Round by round: substitutions in a minibinder against a bacterial SUF system NifU family Fe-S cluster assembly protein

Target, a SUF system NifU family Fe-S cluster assembly protein from Bacteria (possibly one domain of it): MTNELMMLYQQLIVDHGKNPRNFGCMPDCSHHQEGHNPVCGDELTLYLSIKSNLIEDAMFSGKGCAISMASASLMTSAIKGHTVEYANELFQSFHQLMLEEEAPELDLGKIAVLSGVKKFPTRIKCATLGWHALKNILENKNEVAKTE
Starting minibinder, 65 residues: SGELARQIYNFGKNLIDQGYDPELVLVMVYQLSKELAKEMSEEDKKLMEEYGKEFERIAEEARNQ

This is the structural model for those sequences.
């Protein structure tokens, strides 16, 4: 049990910290959003390919600390192949985990490891950067639907 | 006994020695210790406080480099 948990955490550090998944540009994406952390200078662009409320693909590019890169890698892996509605629920659960004292409603799986960032409040913005970009895309989609 | 705390320390230290980012390792060590809290003895908890400070120092030094 202890060894199995430690091996899982080692894989998370390797898979999402050093070699983030879904890293790259998506020139023909349906939606994109830049995010910038003015405190540490982290920059990230999130790219989504959304069709019929399904997130068919998710990528991110940018420059940032290991925490921001790992967070974006976990986020894009979790929303890829899921609905916009699921992504909104996932964002709300992540917000509960990181910024509130409430248990998240969804099981966040591997994303829950990021709750350790709360011990270092100045790094919370690193962990939330990609999620802020996600929320902006999802809000913009809703605004476009309203004008129709 | 303190054996669990030493296992967690060795886990984090080995990853840092292999060149992984100390701030990310620090975050993971804290979260790992939280998940194992019910299995920790009082000596484990005391040692983890000391080890946590060591990981924080390592992460601070890496940031200043």
């Amino acid at each position: 049990m202890t060894n199995e948990l430690m091996m899982l955490y080692q894989q998370l550090i390797v898979d999402h910290g050093k070699n983030p998944r879904n890293f790259g540009c998506m020139p023909d994406c349906s939606h994109h959003q830049e995010g910038h952390n003015p405190v540490c200078g982290d920059e990230l662009t999130l790219y989504l390919s959304i069709k019929s409320n399904l997130i068919e693909d998710a990528m991110f590019s940018g420059k940032g600390c290991a925490i921001s890169m790992a967070s974006a890698s976990l986020m894009t892996s979790a929303i890829k192949g899921h609905t916009v509605e699921y992504a909104n629920e996932l964002f709300q659960s992540f917000h509960q985990l990181m910024l509130e004292e409430e248990a998240p409603e969804l099981d966040l799986g591997k994303i829950a490891v990021l709750s350790g960032v709360k011990k270092f409040p100045t790094r919370i913005k690193c962990a939330t950067l990609g999620w802020h970009a996600l929320k902006n895309i999802l809000e913009n989609k809703n605004e476009v639907a309203k004008t129709e | 006994s303190g054996e669990l705390a030493r296992q967690i320390y060795n886990f984090g230290k080995n990853l840092i020695d292999q060149g992984y980012d100390p701030e990310l390792v620090l975050v993971m060590v804290y979260q790992l210790s939280k998940e194992l809290a019910k299995e920790m003895s009082e000596e484990d908890k005391k040692l983890m406080e000391e080890y946590g400070k060591e990981f924080e120092r390592i992460a601070e030094e890496a940031r200043n480099q």
All the structures below, and every gain or loss in binding, were computed; nothing was measured.

Round 1. The reference, meaning the best design so far, was at first the starting minibinder. The substitution was Y30→R, in the binder's second helix, where Y30 packed against K119 and F120 of the target. The modelled interface deteriorated sharply, and the reference stayed as it was. The model did not place R30 reliably, so its new contacts cannot be described. A likely reason is charge: arginine gave up an aromatic ring beside F120 and brought a positive charge towards the positive K119.

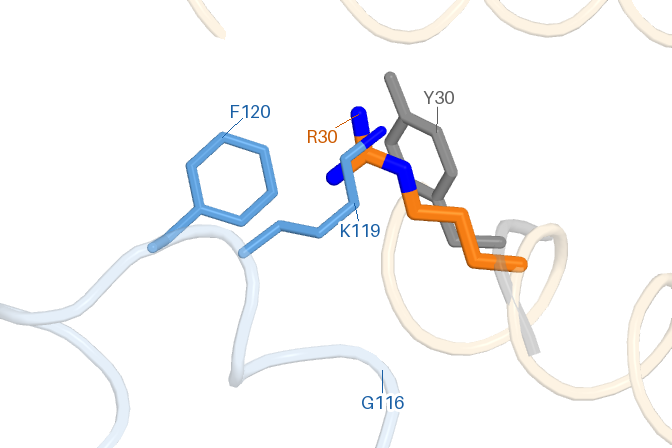
Close-up of Y30→R, with the old side chain in gray, the new one in orange and target residues G116, K119 and F120 in blue. Only one of the repeated predictions is pictured each time, with dashes for its possible hydrogen bonds; the description keeps to bonds found in a majority of the models.

Round 2. M40→F changed a loop residue of the binder. M40 had no lasting contact with the target, so this round asked whether a larger, aromatic side chain would find one. The modelled interface was essentially unchanged, and the substitution was not kept. F40 also made no steady contact, which probably explains why the swap mattered so little.

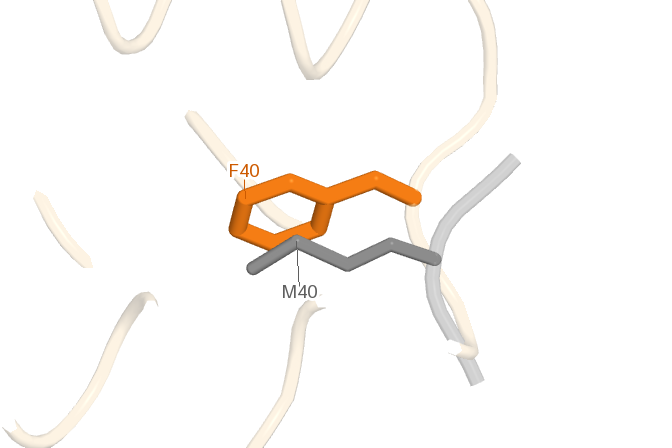
Close-up of M40→F, where no target residue lies close enough to be drawn.

Round 3. Two substitutions came together in the second helix: E23→R + V27→I. In the reference, E23 formed a salt bridge with the target's R123, while V27 packed against G116, V117 and F120. The modelled interface deteriorated severely, so neither change was carried forward. Neither new side chain had a dependable position. Reversing the charge at 23 would set arginine against arginine, a plausible cause of trouble, but the pair leaves the share due to V27→I unknown.

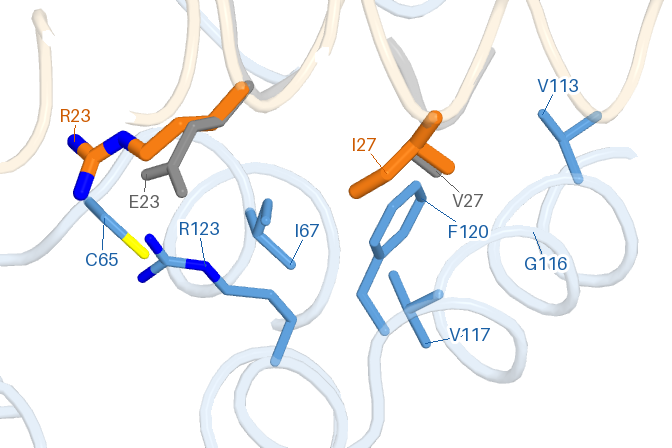
Close-up of V27→I and E23→R, with target residues I67, G116, V117, F120 and R123 among those drawn.

Round 4. K34→Y replaced a positively charged residue of the second helix with an aromatic one. K34 made only slight contact with the target's S115. The modelled interface held level with the reference, which was retained. Y34 settled into no steady contact of its own. The old residue contributed little here, so there was probably little to lose.

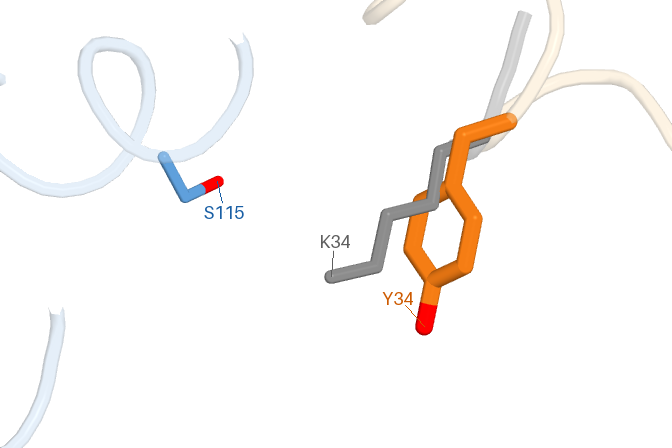
Close-up of K34→Y, with target residue S115.

Round 5. V27→A returned to the second-helix valine that packed against G116, V117 and F120 of the target, this time with no other change. The modelled interface deteriorated clearly, and V27 remained in the reference. The position of A27 was too uncertain to list its contacts. Alanine is smaller than valine, so it probably filled less of the space beside those three residues.

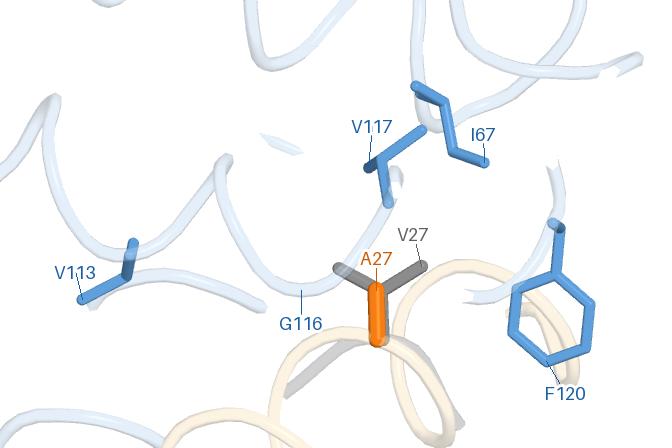
Close-up of V27→A, with target residues I67, V113, G116, V117 and F120.

Round 6. F11→N + L36→Y altered two helices at once. F11, in the first helix, packed against the target's M6 and Q10; L36, in the second, packed against L5. The modelled interface worsened plainly, and both original residues stayed. No trustworthy placement emerged for N11 or Y36. Asparagine is smaller than phenylalanine and polar, so lost greasy surface at 11 may have contributed, though the two effects cannot be separated.

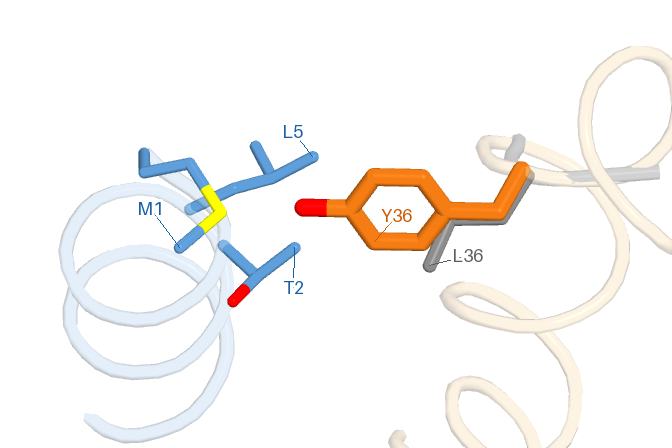
Close-up of L36→Y, with target residues M1, T2 and L5.

Round 7. V27→F + E56→V tested a bulkier side chain at 27 together with a change in the third helix. V27 still packed against G116, V117 and F120, and E56 lay against F120 as well. The modelled interface suffered a large deterioration, leaving the reference untouched. The model was unsure where F27 and V56 would sit. Phenylalanine may simply have been too large for the space valine occupied, but E56→V could also have played a part.

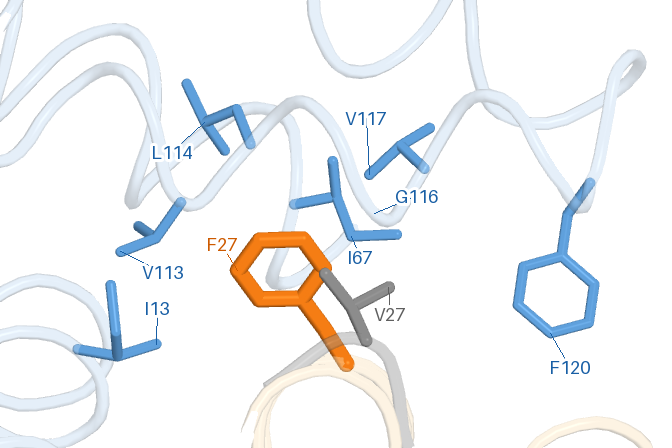
Close-up of V27→F, with target residues I13, I67, G116, V117 and F120 among those drawn.

Round 8. L4→G + L32→F paired a site near the start of the first helix with one in the second. L4 made only light contact with the target's T2, whereas L32 packed against L5, M6 and Y9. The modelled interface deteriorated plainly, and neither substitution was adopted. Contacts for G4 and F32 could not be read with confidence. The ring at 32 may have been too bulky for its surroundings, but the pair does not show which change did the harm.

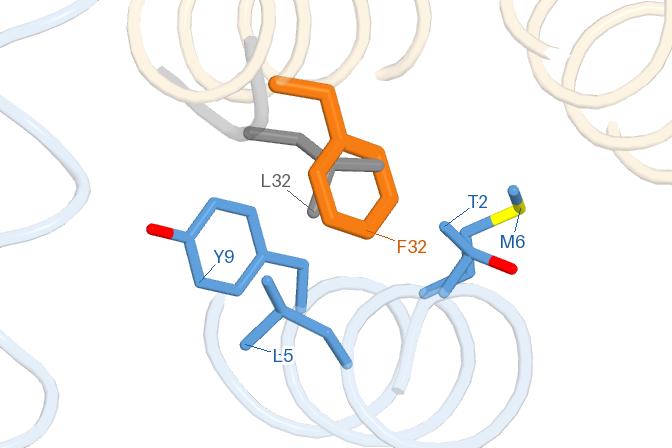
Close-up of L32→F, with target residues T2, L5, M6 and Y9.

Round 9. F11→V + L24→H changed two residues that packed against the target: F11 on M6 and Q10, and L24, in the second helix, on I13, A66, I67 and A70. The modelled interface became far worse, so both were set aside. Neither V11 nor H24 was placed convincingly. L24 faced a largely greasy patch, which a polar histidine would probably suit less well; the smaller valine at 11 may also have cost contact.

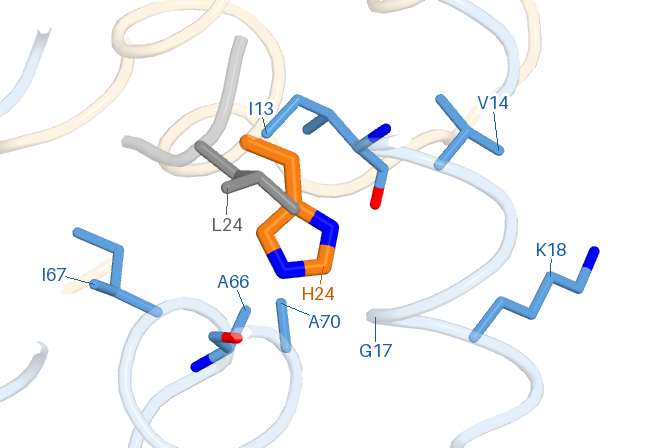
Close-up of L24→H, with target residues I13, A66, I67 and A70 among those drawn.

Round 10. F11→G + Y20→W combined the removal of a whole side chain with an exchange of one aromatic residue for another. F11 packed against M6 and Q10; Y20, in the loop between the first two helices, packed against V14 and K18 of the target. The modelled interface deteriorated heavily, and the reference did not change. The new arrangement at both sites remained unclear. Glycine has no side chain to replace the phenylalanine's packing, a probable cost, but the effect of Y20→W stayed hidden behind it.

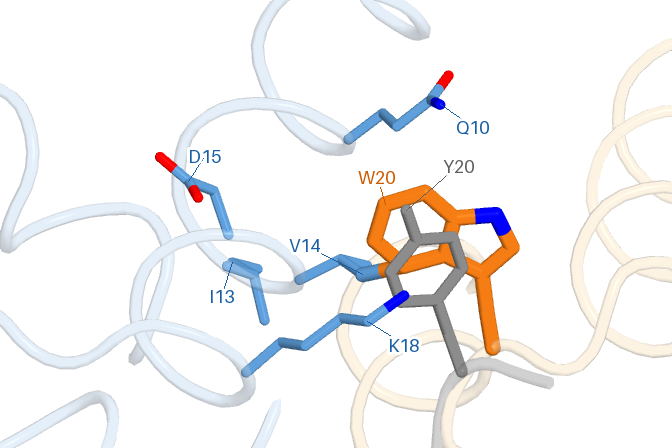
Close-up of Y20→W, with target residues Q10, I13, V14, D15 and K18.

Round 11. L4→V was a single, modest change from one greasy side chain to a slightly smaller one in the first helix. L4 only grazed the target's T2. The modelled interface came out about equal to the reference, and leucine was kept. V4 made no steady contact. With so light a contact to begin with, a small loss of size probably had little effect.

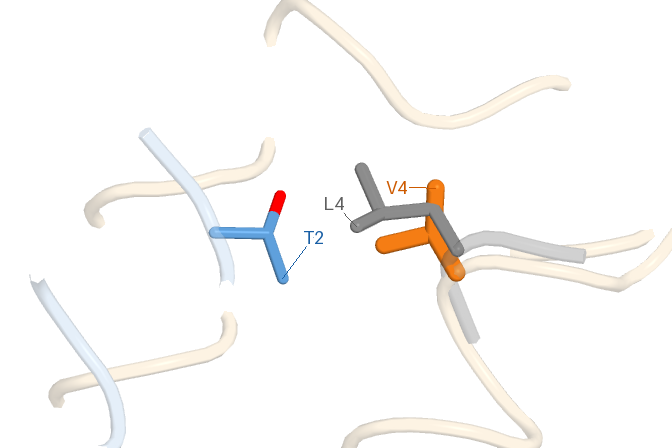
Close-up of L4→V, with target residue T2.

Round 12. I8→E + L24→T introduced a negative charge in the first helix and a small polar residue in the second. I8 packed against the target's M6, and L24 against I13, A66, I67 and A70. The modelled interface fell far below the reference, which went forward unaltered. Where E8 and T24 would settle could not be judged. Both changes replaced greasy side chains with more polar ones beside mainly greasy target residues, a likely mismatch, though the two were not tested apart.

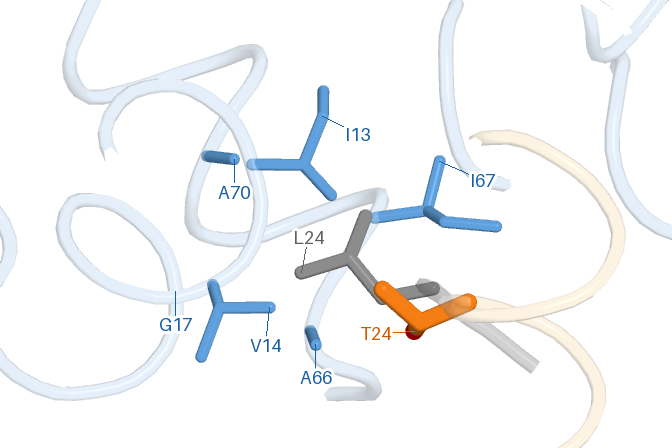
Close-up of L24→T, with target residues I13, A66, I67 and A70 among those drawn.

Round 13. L4→V + E23→P joined the substitution seen in round 11 to a new one in the second helix. L4 lightly touched T2, and E23 held its salt bridge with the target's R123. The modelled interface deteriorated plainly, and both changes were dropped. V4 and P23 lacked reliable positions. Since L4→V alone had made almost no difference, suspicion falls on E23→P: proline carries no charge with which to answer R123.

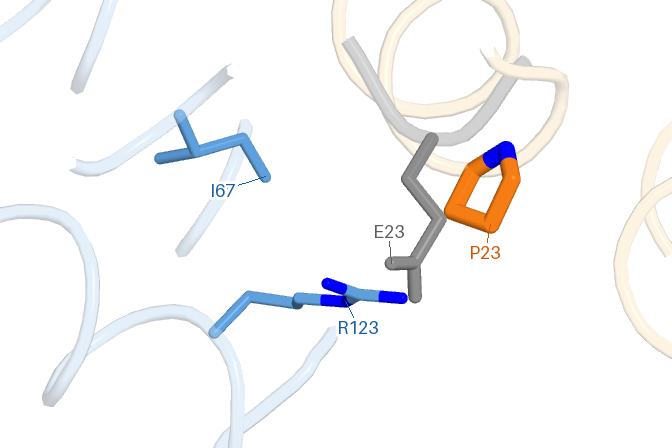
Close-up of E23→P, with target residues I67 and R123.

Round 14. Q31→N shortened a second-helix side chain while keeping its amide group. Q31 packed against Y9 and V113 and hydrogen-bonded to S115 of the target. The modelled interface improved clearly, so N31 entered the reference. N31 still packed against Y9, and its side chain now hydrogen-bonded to the backbone of V113 and G116; elsewhere, the binder's E35 lost its hydrogen bond to Y9. The shorter amide probably suited the nearby backbone better, and this outweighed the loss at E35.

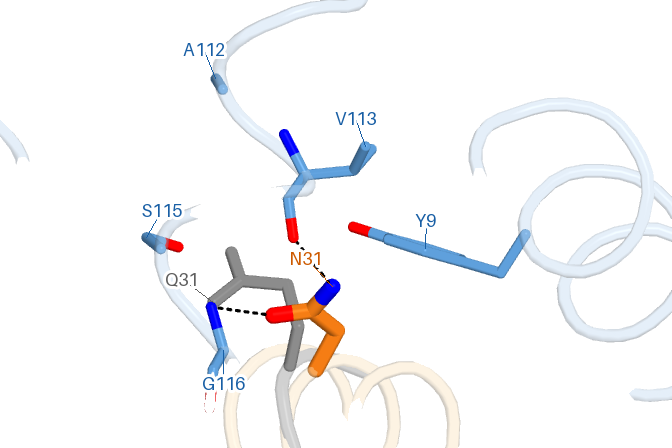
Close-up of Q31→N, with target residues Y9, V113, S115 and G116 among those drawn.

Round 15. Q7→E + S33→E added two negative charges to the reference that already carried N31. Q7, in the first helix, brushed against the target's T2 and M6; S33, in the second, had no steady contact. The modelled interface improved greatly, and both substitutions were carried forward. E7 packed against M7 but lay near the target's E4, a like charge, while E33 touched nothing steadily. F11, L15 and M28 of the binder all gained packing on Q11, as F11 let go of M6 and Q10 and L15 let go of Q10. These contacts do not fully explain so large a gain, nor do they divide it between the two changes.

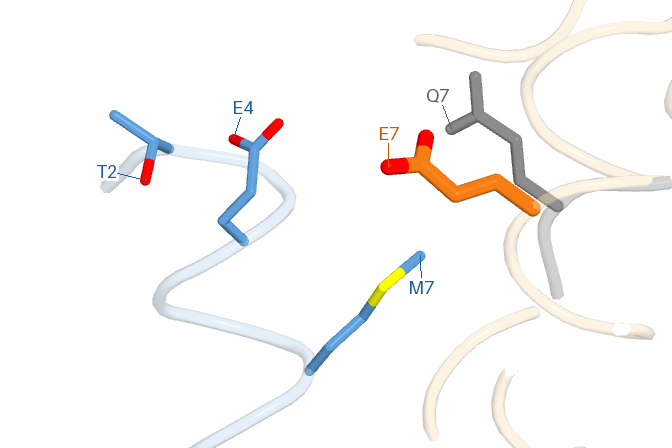
Close-up of Q7→E, with target residues T2, E4 and M7.

Round 16. Y20→R + M28→D was made on the reference carrying E7, N31 and E33. Y20 packed against V14 and K18 of the target, and M28, in the second helix, against Q10 and Q11. The modelled interface deteriorated drastically, and the reference stood. Neither R20 nor D28 had a dependable pose. Arginine would bring a positive charge towards K18, and that may have hurt, but the loss of M28's greasy side chain could matter equally.

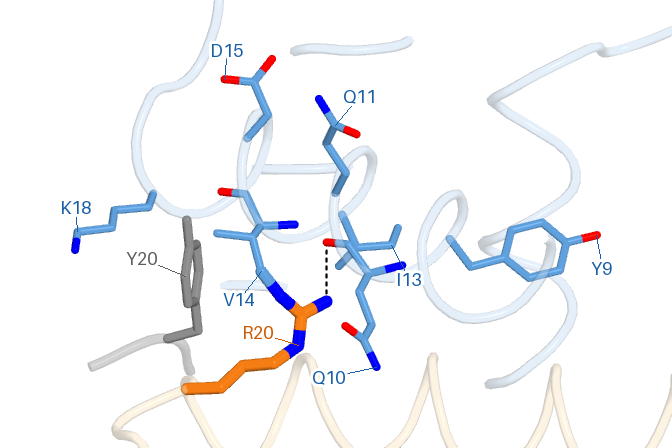
Close-up of Y20→R, with target residues Q10, Q11, V14 and K18 among those drawn.

The best design overall was therefore the one from round 15, with Q7→E, Q31→N and S33→E. Its modelled interface was far better than that of the starting minibinder.

Final design: SGELAREIYNFGKNLIDQGYDPELVLVMVYNLEKELAKEMSEEDKKLMEEYGKEFERIAEEARNQ

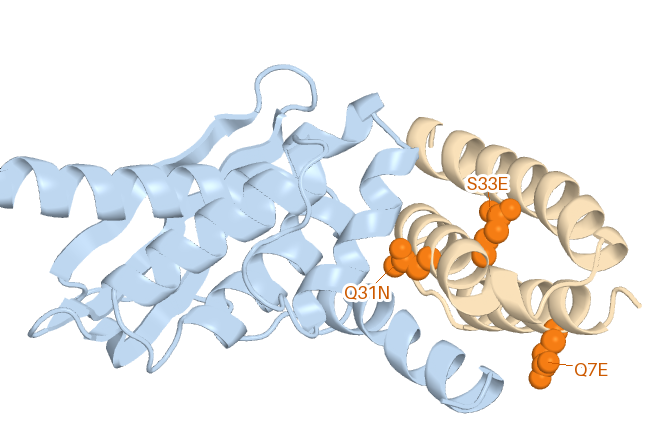
The whole final complex, with the target in pale blue, the binder in pale orange and the side chains that differ from the start as orange spheres.

What this target wants from a binder, as far as the predictions go, is a mostly greasy face with a few well-placed polar groups. The second helix carries much of it. At 27 they favor valine: alanine alone did worse, and isoleucine and phenylalanine failed in company with other changes. At 30 they favor tyrosine, beside K119 and F120, over arginine. At 24 they favor leucine, which lies against I13, V14, A66, I67 and A70; both polar replacements failed, though each had a partner.

Polar positions call for more precision. A negative charge at 23 is favored opposite R123, and asparagine at 31 is the clearest single gain, its side chain reaching the backbone of V113 and G116.

On the first helix, a large greasy residue at 11 looks valuable, since every smaller replacement came with a loss, but never alone. I8, L32, L36 and M28 also pack on the target in the final model, and evidence for keeping them is similarly indirect. So is that for Y20 in the loop. Glutamates at 7 and 33 are favored as a pair, for reasons the contacts leave open.

The predictions advise against positive charge near K119 or R123, and against trimming or overfilling the space at 27. Positions 4, 34 and 40 tolerated the single changes tried there, so they offer room to vary but showed no gain.